Editing a minibinder against a putative pre-16S rRNA nuclease

The target was a putative pre-16S rRNA nuclease from Mycoplasmatota, possibly just one domain of it. The site ran from a strand and its neighbouring loops across to a helical surface. No experiments were involved, so all structures and binding outcomes here are computed predictions.

Target sequence: MRKLGLDLGTKTCGFAITDLDEIIATSLENYHFSENDFEQALLQVEHYLSVYNNKIDGIVLGYPLKISGDKSERTLMVEAFRLKLIERFNLPVMLVNEQYSTKRATEVMLNAGLTRQKRKNHKDKLAAQIILQDYLEYYKNKWDLLKDGRIQ

Starting binder, 73 residues: MSEERRKLLDKAVDAHQKFMRAAHARVDEYEEMIENGSKYLSPGEIEALKAAIIVLLIAMRASTREIYKLLRQ

Structure prediction before any mutation:
Amino acid sequence: MRKLGLDLGTKTCGFAITDLDEIIATSLENYHFSENDFEQALLQVEHYLSVYNNKIDGIVLGYPLKISGDKSERTLMVEAFRLKLIERFNLPVMLVNEQYSTKRATEVMLNAGLTRQKRKNHKDKLAAQIILQDYLEYYKNKWDLLKDGRIQ
Amino acid sequence: MSEERRKLLDKAVDAHQKFMRAAHARVDEYEEMIENGSKYLSPGEIEALKAAIIVLLIAMRASTREIYKLLRQ
Repeated sequence: MRKLGLDLGTKTCGFAITDLDEIIATSLENYHFSENDFEQALLQVEHYLSVYNNKIDGIVLGYPLKISGDKSERTLMVEAFRLKLIERFNLPVMLVNEQYSTKRATEVMLNAGLTRQKRKNHKDKLAAQIILQDYLEYYKNKWDLLKDGRIQ
Repeated sequence: MSEERRKLLDKAVDAHQKFMRAAHARVDEYEEMIENGSKYLSPGEIEALKAAIIVLLIAMRASTREIYKLLRQ
């Protein structure tokens, strides 16, 4: 089966998909929608579930904790969206903590060397792929231990 | 980071995404041929498709490693 990877923002959602053997993550798009209209993001998830003939058995969603480990408004937005995903699609949703991930390390390096706009553009293009690839490499075997969808 | 390095990284990211999407689509096509067309394929043809999938997955992993290496610089 496949996993679908999501990187949710207030007006964008990055999408990535695995192969059927769950070895490699590939970015699909960075989908744009009206700010805070998360129904549009849910409809795009529904589209990908259909495109892959219901062979997607789980969703991997980036979890943006602060470096301190505290929650932010963005963290709470993601938690609420996770509940909507479960309710709408009846699929498990795993949260991948971005604090200690490859995405965080990459983002720090890009911010050090790029303009503000260039840093944001690279982040948006690869973020969902990075989140999903981190899941495949580091968190795939921990699915049952993360029933609340958080990775420590 | 210099402007030249930024332009190189932009091109590398775009090339990586294009390659990954094309390779992934090819893997999916071969999986579909094995699953739905196997009544018309010889065992040798099925084995050739499986070998092609492995080659594509290896190339995709190599591309992912290279882009991650570039992003760390």

The binder met the site with two helices. Each step was compared with the current lead, initially this starting design. Edited positions are always the binder's.

Relative to the current lead, L71T made the predicted interaction weaker. On helix 2, L71 had only grazed target L126, and the variant could not be placed reliably. Threonine, being smaller and more polar, may have suited that greasy spot poorly.

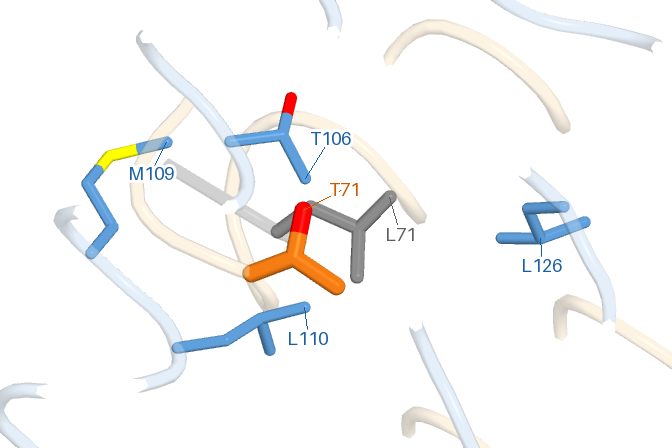
L71T laid onto the earlier pose near target T106, M109, L110 and L126, with the old side chain gray, the new one orange and target residues blue. Throughout, dashed lines are the polar contacts of just the one model drawn; the text goes by what most predictions agree on, which may be fewer bonds.

The computed outcome for D10Q, D14E, R21V and A48V was a loss. On helix 1, D10 had hydrogen-bonded to target H122, D14 had paired with target K125, and R21 had hydrogen-bonded to target S27 and L28. A48 had no lasting contact. Valine cannot make R21's bonds, but with no dependable pose, no single edit could be blamed.

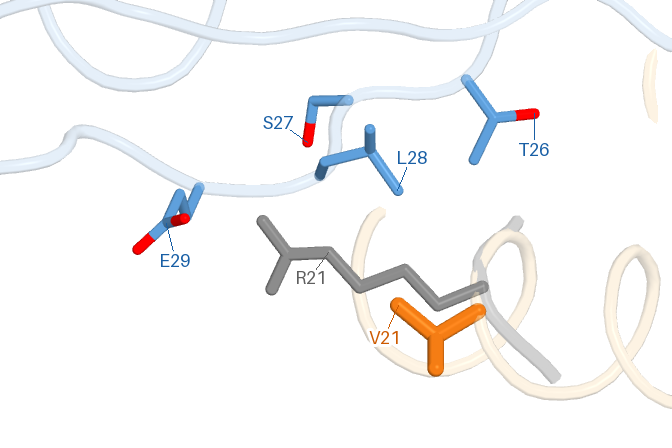
R21V laid onto the earlier pose, beside target T26, S27, L28 and E29.

When L57K was introduced, predicted binding improved greatly. Leucine on helix 2 had rested against target D19 without answering its charge. Lysine kept that contact and formed salt bridges with target D19 and D21, which probably outweighed the loss of binder H24's hydrogen bond to the target T18 backbone. This became the current lead.

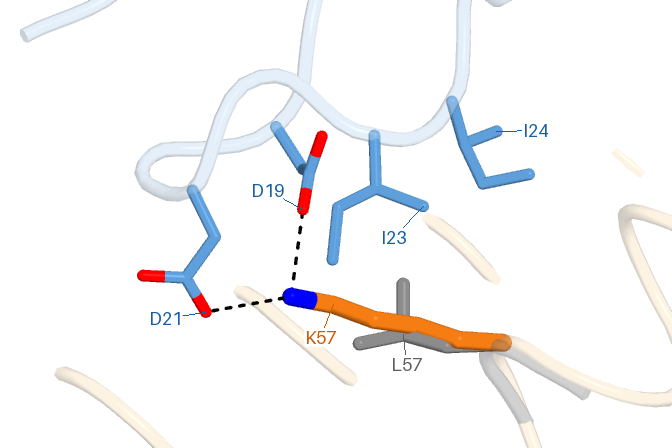
L57K beside target D19, D21, I23 and I24.

The R21K and Y68H variant showed sharply reduced binding in the model, with no trustworthy pose. Lysine kept the charge at 21 but lacked the branched head that had bonded to the target strand, while histidine offered less surface than the tyrosine lying on target I130. Either could have mattered.

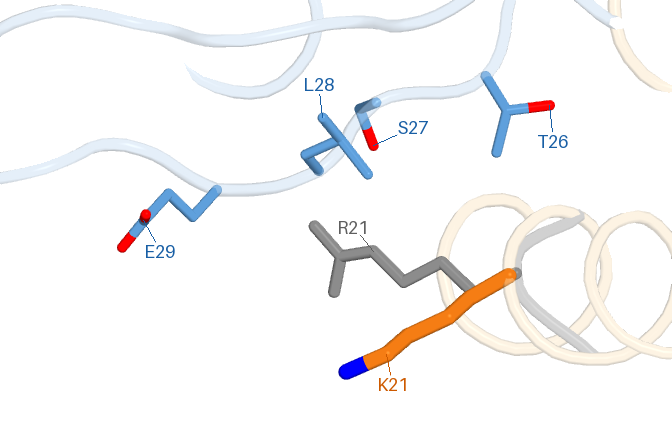
R21K laid onto the earlier pose, beside target T26, S27, L28 and E29.

With the current lead as the baseline, R6V and R21Q raised predicted affinity. R6 had leaned on target H122, whereas valine settled against target G113 and L114, a plausible home for a small hydrophobe. Q21 kept a hydrogen bond to the target S27 backbone, so a neutral amide could serve there. Elsewhere, binder H24 traded its bond to target R2 for one to Y52, and binder L71 reached target T106. Both edits were carried forward, their shares of the gain unknown.

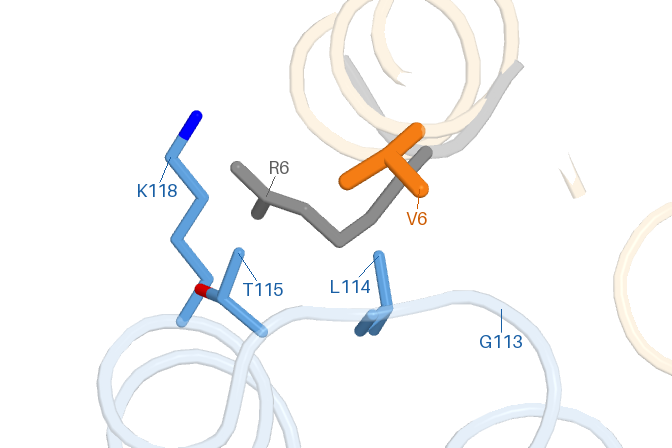
R6V near target G113, L114, T115 and K118, with the old binder laid onto the new pose.

Next came Q21V and H24D, and modelled binding fell steeply. Valine lost the bond to the target S27 backbone. Aspartate gained a salt bridge with target R2 but gave up the histidine's packing against target I17, T26 and Y52 and its hydrogen bond to Y52. The new charge pair was apparently poor compensation.

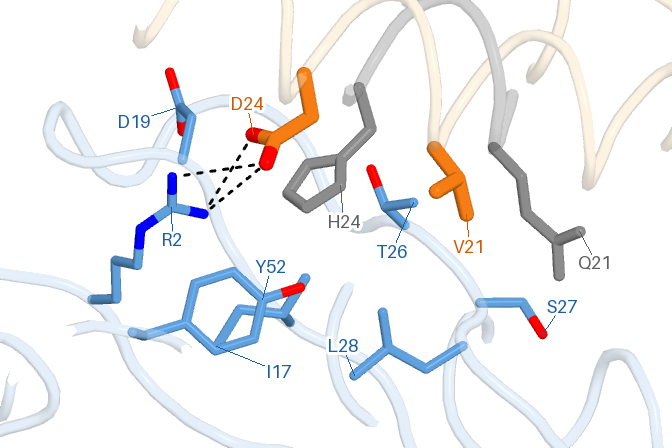
H24D and Q21V among target R2, I17, D19, T26, S27, L28 and Y52.

Against the current lead, A23S, H24D, R61Y and Y68I made the predicted interaction much weaker. Position 23 stayed out of contact, and D24 retained only target T26. Y61 exchanged target I23 for Q133 and a hydrogen bond to E137, while I68 kept target I130 but lost T102 and Q133. The binder shifted, and its Q17 and Q21 lost their bonds to the target backbone, so the damage may have been spread widely.

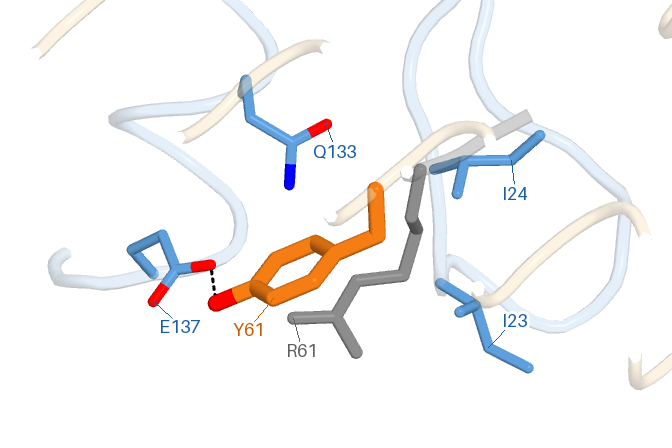
R61Y near target I23, I24, Q133 and E137.

For M20F, the computed result was a large loss. M20 on helix 1 had only brushed target I24, A25, T26 and Q129, yet its replacement left no credible pose. My inference is that a rigid ring could not fit where flexible methionine did.

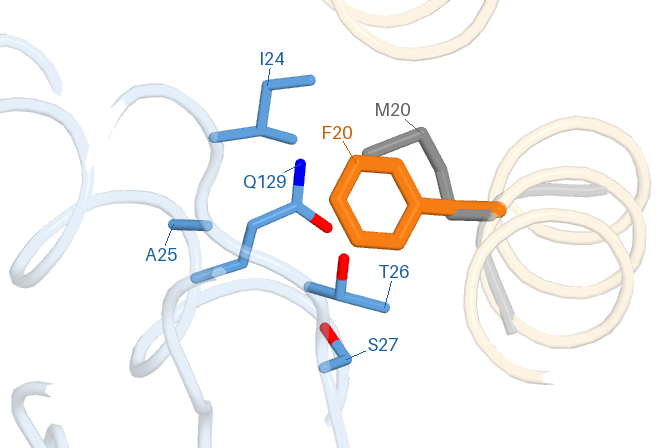
M20F laid onto the earlier pose, near target I24, A25, T26, S27 and Q129.

Once Q17S and K57L were introduced, expected binding weakened greatly and the placement became uncertain. Leucine removed the charge that had paired with target D19 and D21, consistent with the earlier gain from lysine. Serine may also have been too short to reach the target K125 backbone as Q17 had.

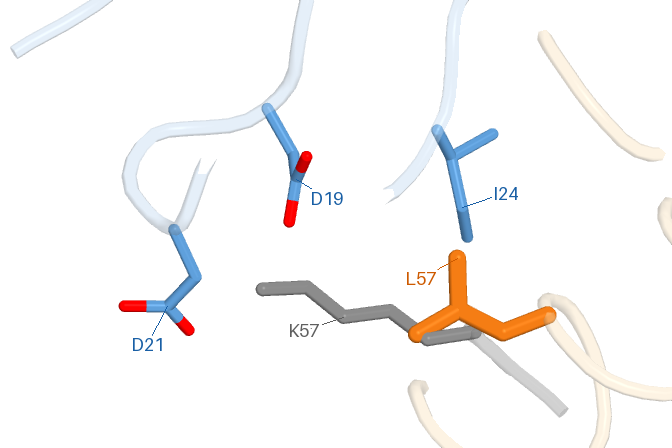
K57L laid onto the earlier pose, beside target D19, D21 and I24.

The variant with K7M, V13T, E35A and Y68K showed reduced predicted binding. Position 7 made no lasting contact either way. T13 left target H122 and L126 for K123, and A35 dropped the salt bridge to target K55. K68 paired with target D134 but lost T102 and Q133. The pose moved, taking binder D10 off target H122, and the new contacts seemingly did not repay the old ones.

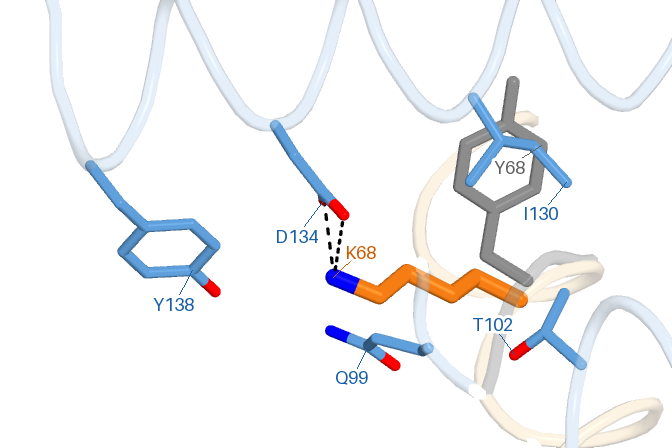
Y68K near target Q99, T102, I130, D134 and Y138, with the old binder laid onto the new pose.

Compared with the current lead, M1F, H16R, E35D and R72Q lowered predicted affinity sharply. The original residues had touched target G113, hydrogen-bonded to Q129, paired with K55 and leaned on M109, respectively. Without a reliable model of the complex, I could not tell which change mattered.

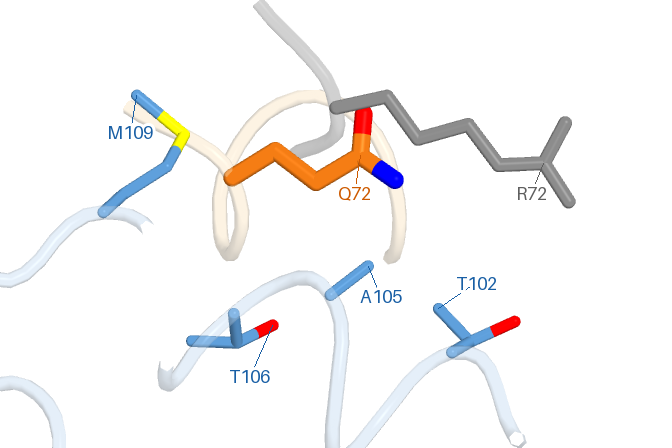
R72Q near target T102, A105, T106 and M109.

With E3K, L9I, D10V and R61I, modelled binding went up. K3 only skimmed target G113, but I9 reached target M109, which L9 had not steadily touched in the current lead. V10 gave up the hydrogen bond to target H122 while nestling against it and L110. I61 covered target I23 and I24 as arginine had, without the charge. Better matching of nonpolar surfaces is a reasonable reading, although binder Q17, Q21 and Y68 also gained hydrogen bonds to target Q129, S27 and D134, and some other contacts lapsed. All four edits were kept.

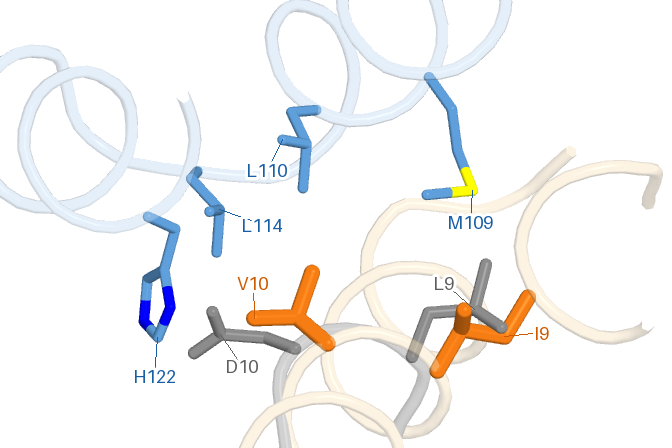
D10V and L9I near target M109, L110, L114 and H122, with the old binder laid onto the new pose.

Relative to that lead, V6R, Q21R, E35D and I61K left the predicted interaction far weaker. R6 met target A112 instead of M109 and G113. R21 still bonded to target S27, but lost the backbone bond and put positive charge near target K125. The shorter D35 scarcely reached target K55, and K61 brought charge back to target I23 and I24. Binder H24 also left target Y52. Any of these could have contributed.

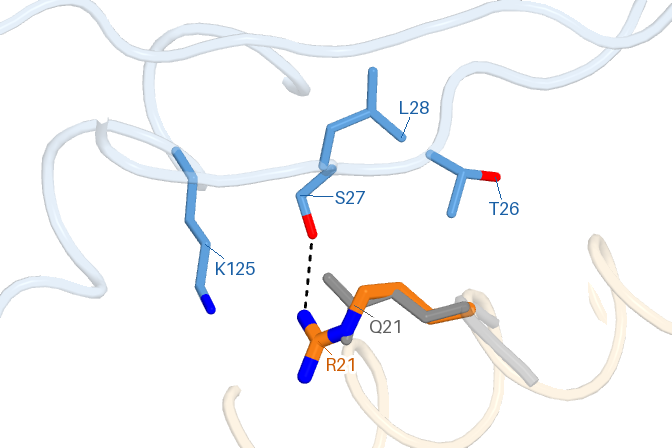
Q21R beside target T26, S27, L28 and K125.

The modelled outcome for I9V and Q17D was a loss. V9 still touched target M109. D17 swapped the hydrogen bond to target Q129 for one to S27 and a salt bridge with K125, which looked attractive locally. Binder Y68 lost its bond to target D134, but the contacts did not clearly explain the result.

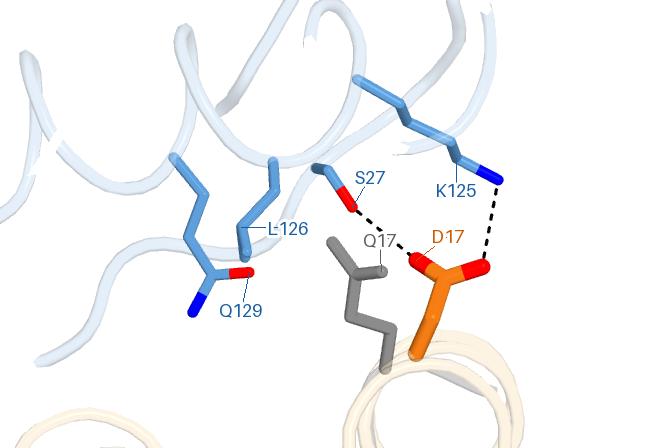
Q17D among target S27, K125, L126 and Q129.

When I67T went in, predicted binding weakened. I67 on helix 2 had been in faint contact with target L126 and Q129, and threonine made no steady contact. Binder Q21 and Y68 also lost hydrogen bonds, though others appeared, so the isoleucine may have helped seat the binder.

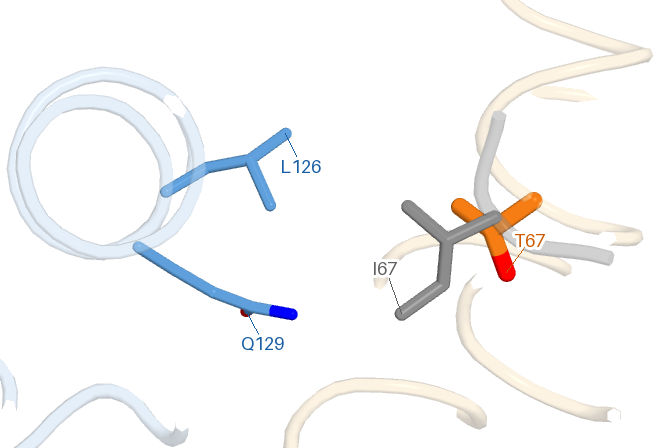
I67T near target L126 and Q129.

The E31A, E35D, M60Y and L71N variant showed much lower computed binding and no convincing pose. E31 had been marginal, E35 had paired with target K55, and M60 had lain against target I24. L71 had by now nestled among target T102, T106, M109, L126 and I130. Polar asparagine there is a natural suspect given L71T, but it was not tested alone.

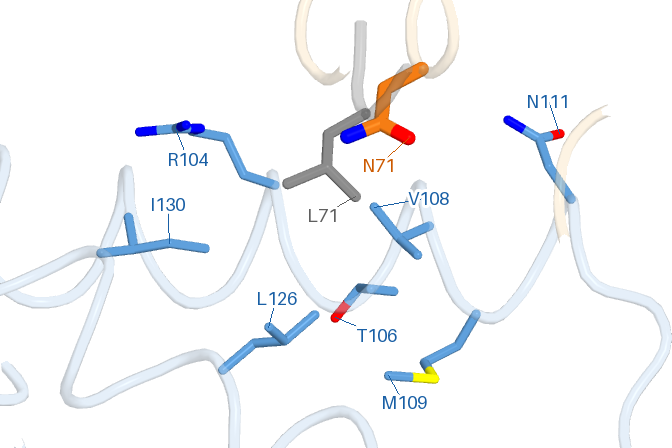
L71N near target R104, T106, V108, M109, N111, L126 and I130.

Taking the current lead as baseline, D14E and M60P cut predicted affinity heavily, again without a dependable pose. D14 had rested on target H122 and M60 on target I24. Proline probably disrupted helix 2, although D14E had also featured in an earlier loss and could not be cleared.

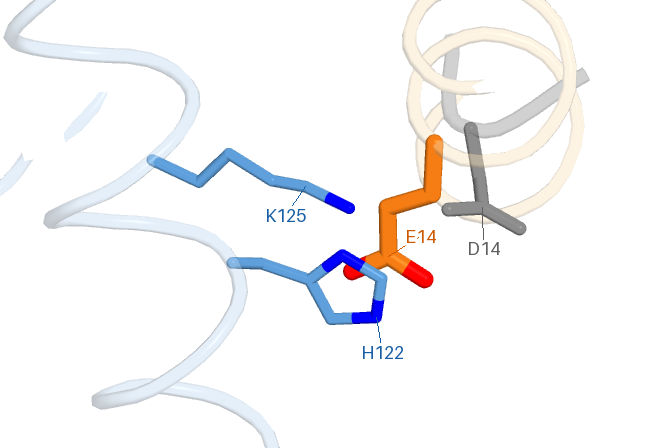
D14E laid onto the earlier pose, beside target H122 and K125.

For I9Q and R72Y, expected binding was down. Glutamine loosened the isoleucine's contact with target M109. Y72 hydrogen-bonded to target T102 and lay against it and A105, where arginine had hardly made contact. The nonpolar contact at 9 may have been worth more than those additions.

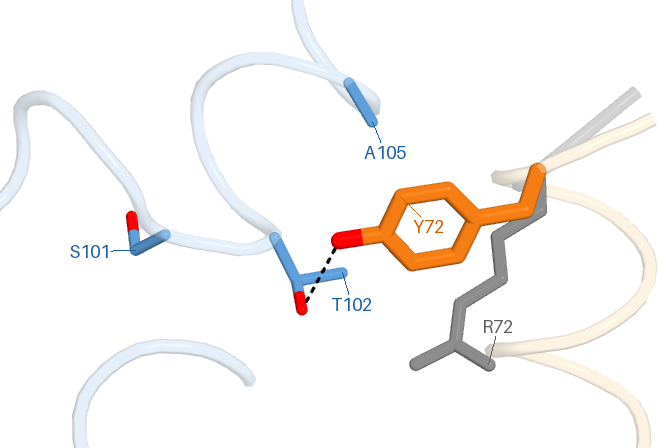
R72Y beside target S101, T102 and A105.

Relative to the current lead, K3M, V6T, V10M and L71I left the predicted interaction about as strong. M3 remained peripheral, and T6 kept target G113 while exchanging M109 for L114. M10 added target L126 to L110 and H122, whereas I71 held only target T102 and M109. These fairly conservative edits were either tolerated or offset each other, and they were not kept.

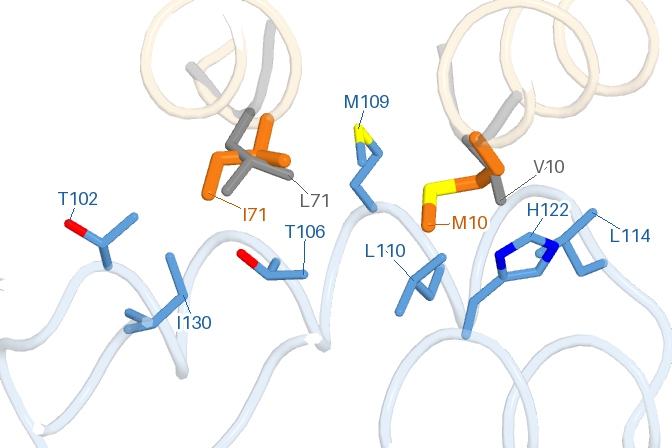
L71I and V10M among target T102, T106, M109, L110, L114, H122 and I130.

The best design overall therefore carried E3K, R6V, L9I, D10V, R21Q, L57K and R61I. It was predicted to bind far better than the start, with a confidently modelled interface.

Final binder: MSKERVKLIVKAVDAHQKFMQAAHARVDEYEEMIENGSKYLSPGEIEALKAAIIVLKIAMIASTREIYKLLRQ

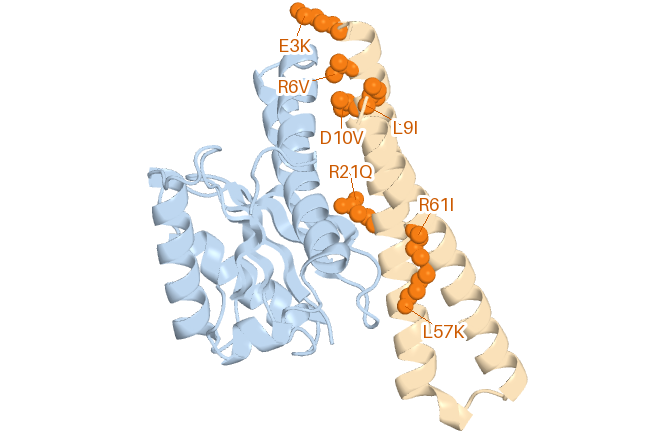
The whole final complex, with the target pale blue, the binder pale orange and side chains that differ from the start as orange spheres.

For this target, the predictions most clearly favored lysine at binder position 57, facing the acidic target D19 and D21. Single edits also supported keeping methionine at 20 and aliphatic side chains at 67 and 71. From grouped edits, and so less certainly, they favored nonpolar residues at 6, 9 and 10 along target M109, L110 and G113, and at 60 and 61 by target I23 and I24. The preferred polar contacts were binder Q17 to target Q129, Q21 to S27, H24 to Y52, E35 to K55 and Y68 to D134, with the untested binder D28 pairing with target R2.

The predictions argued against a ring at 20, threonine at 67, small polar residues at 71 and, more tentatively, aspartate at 24, a shorter side chain at 35 or proline within helix 2. They also discouraged chasing salt bridges at the expense of existing packing and hydrogen bonds, since the variants with new ones at 17, 24 and 68 all fared worse.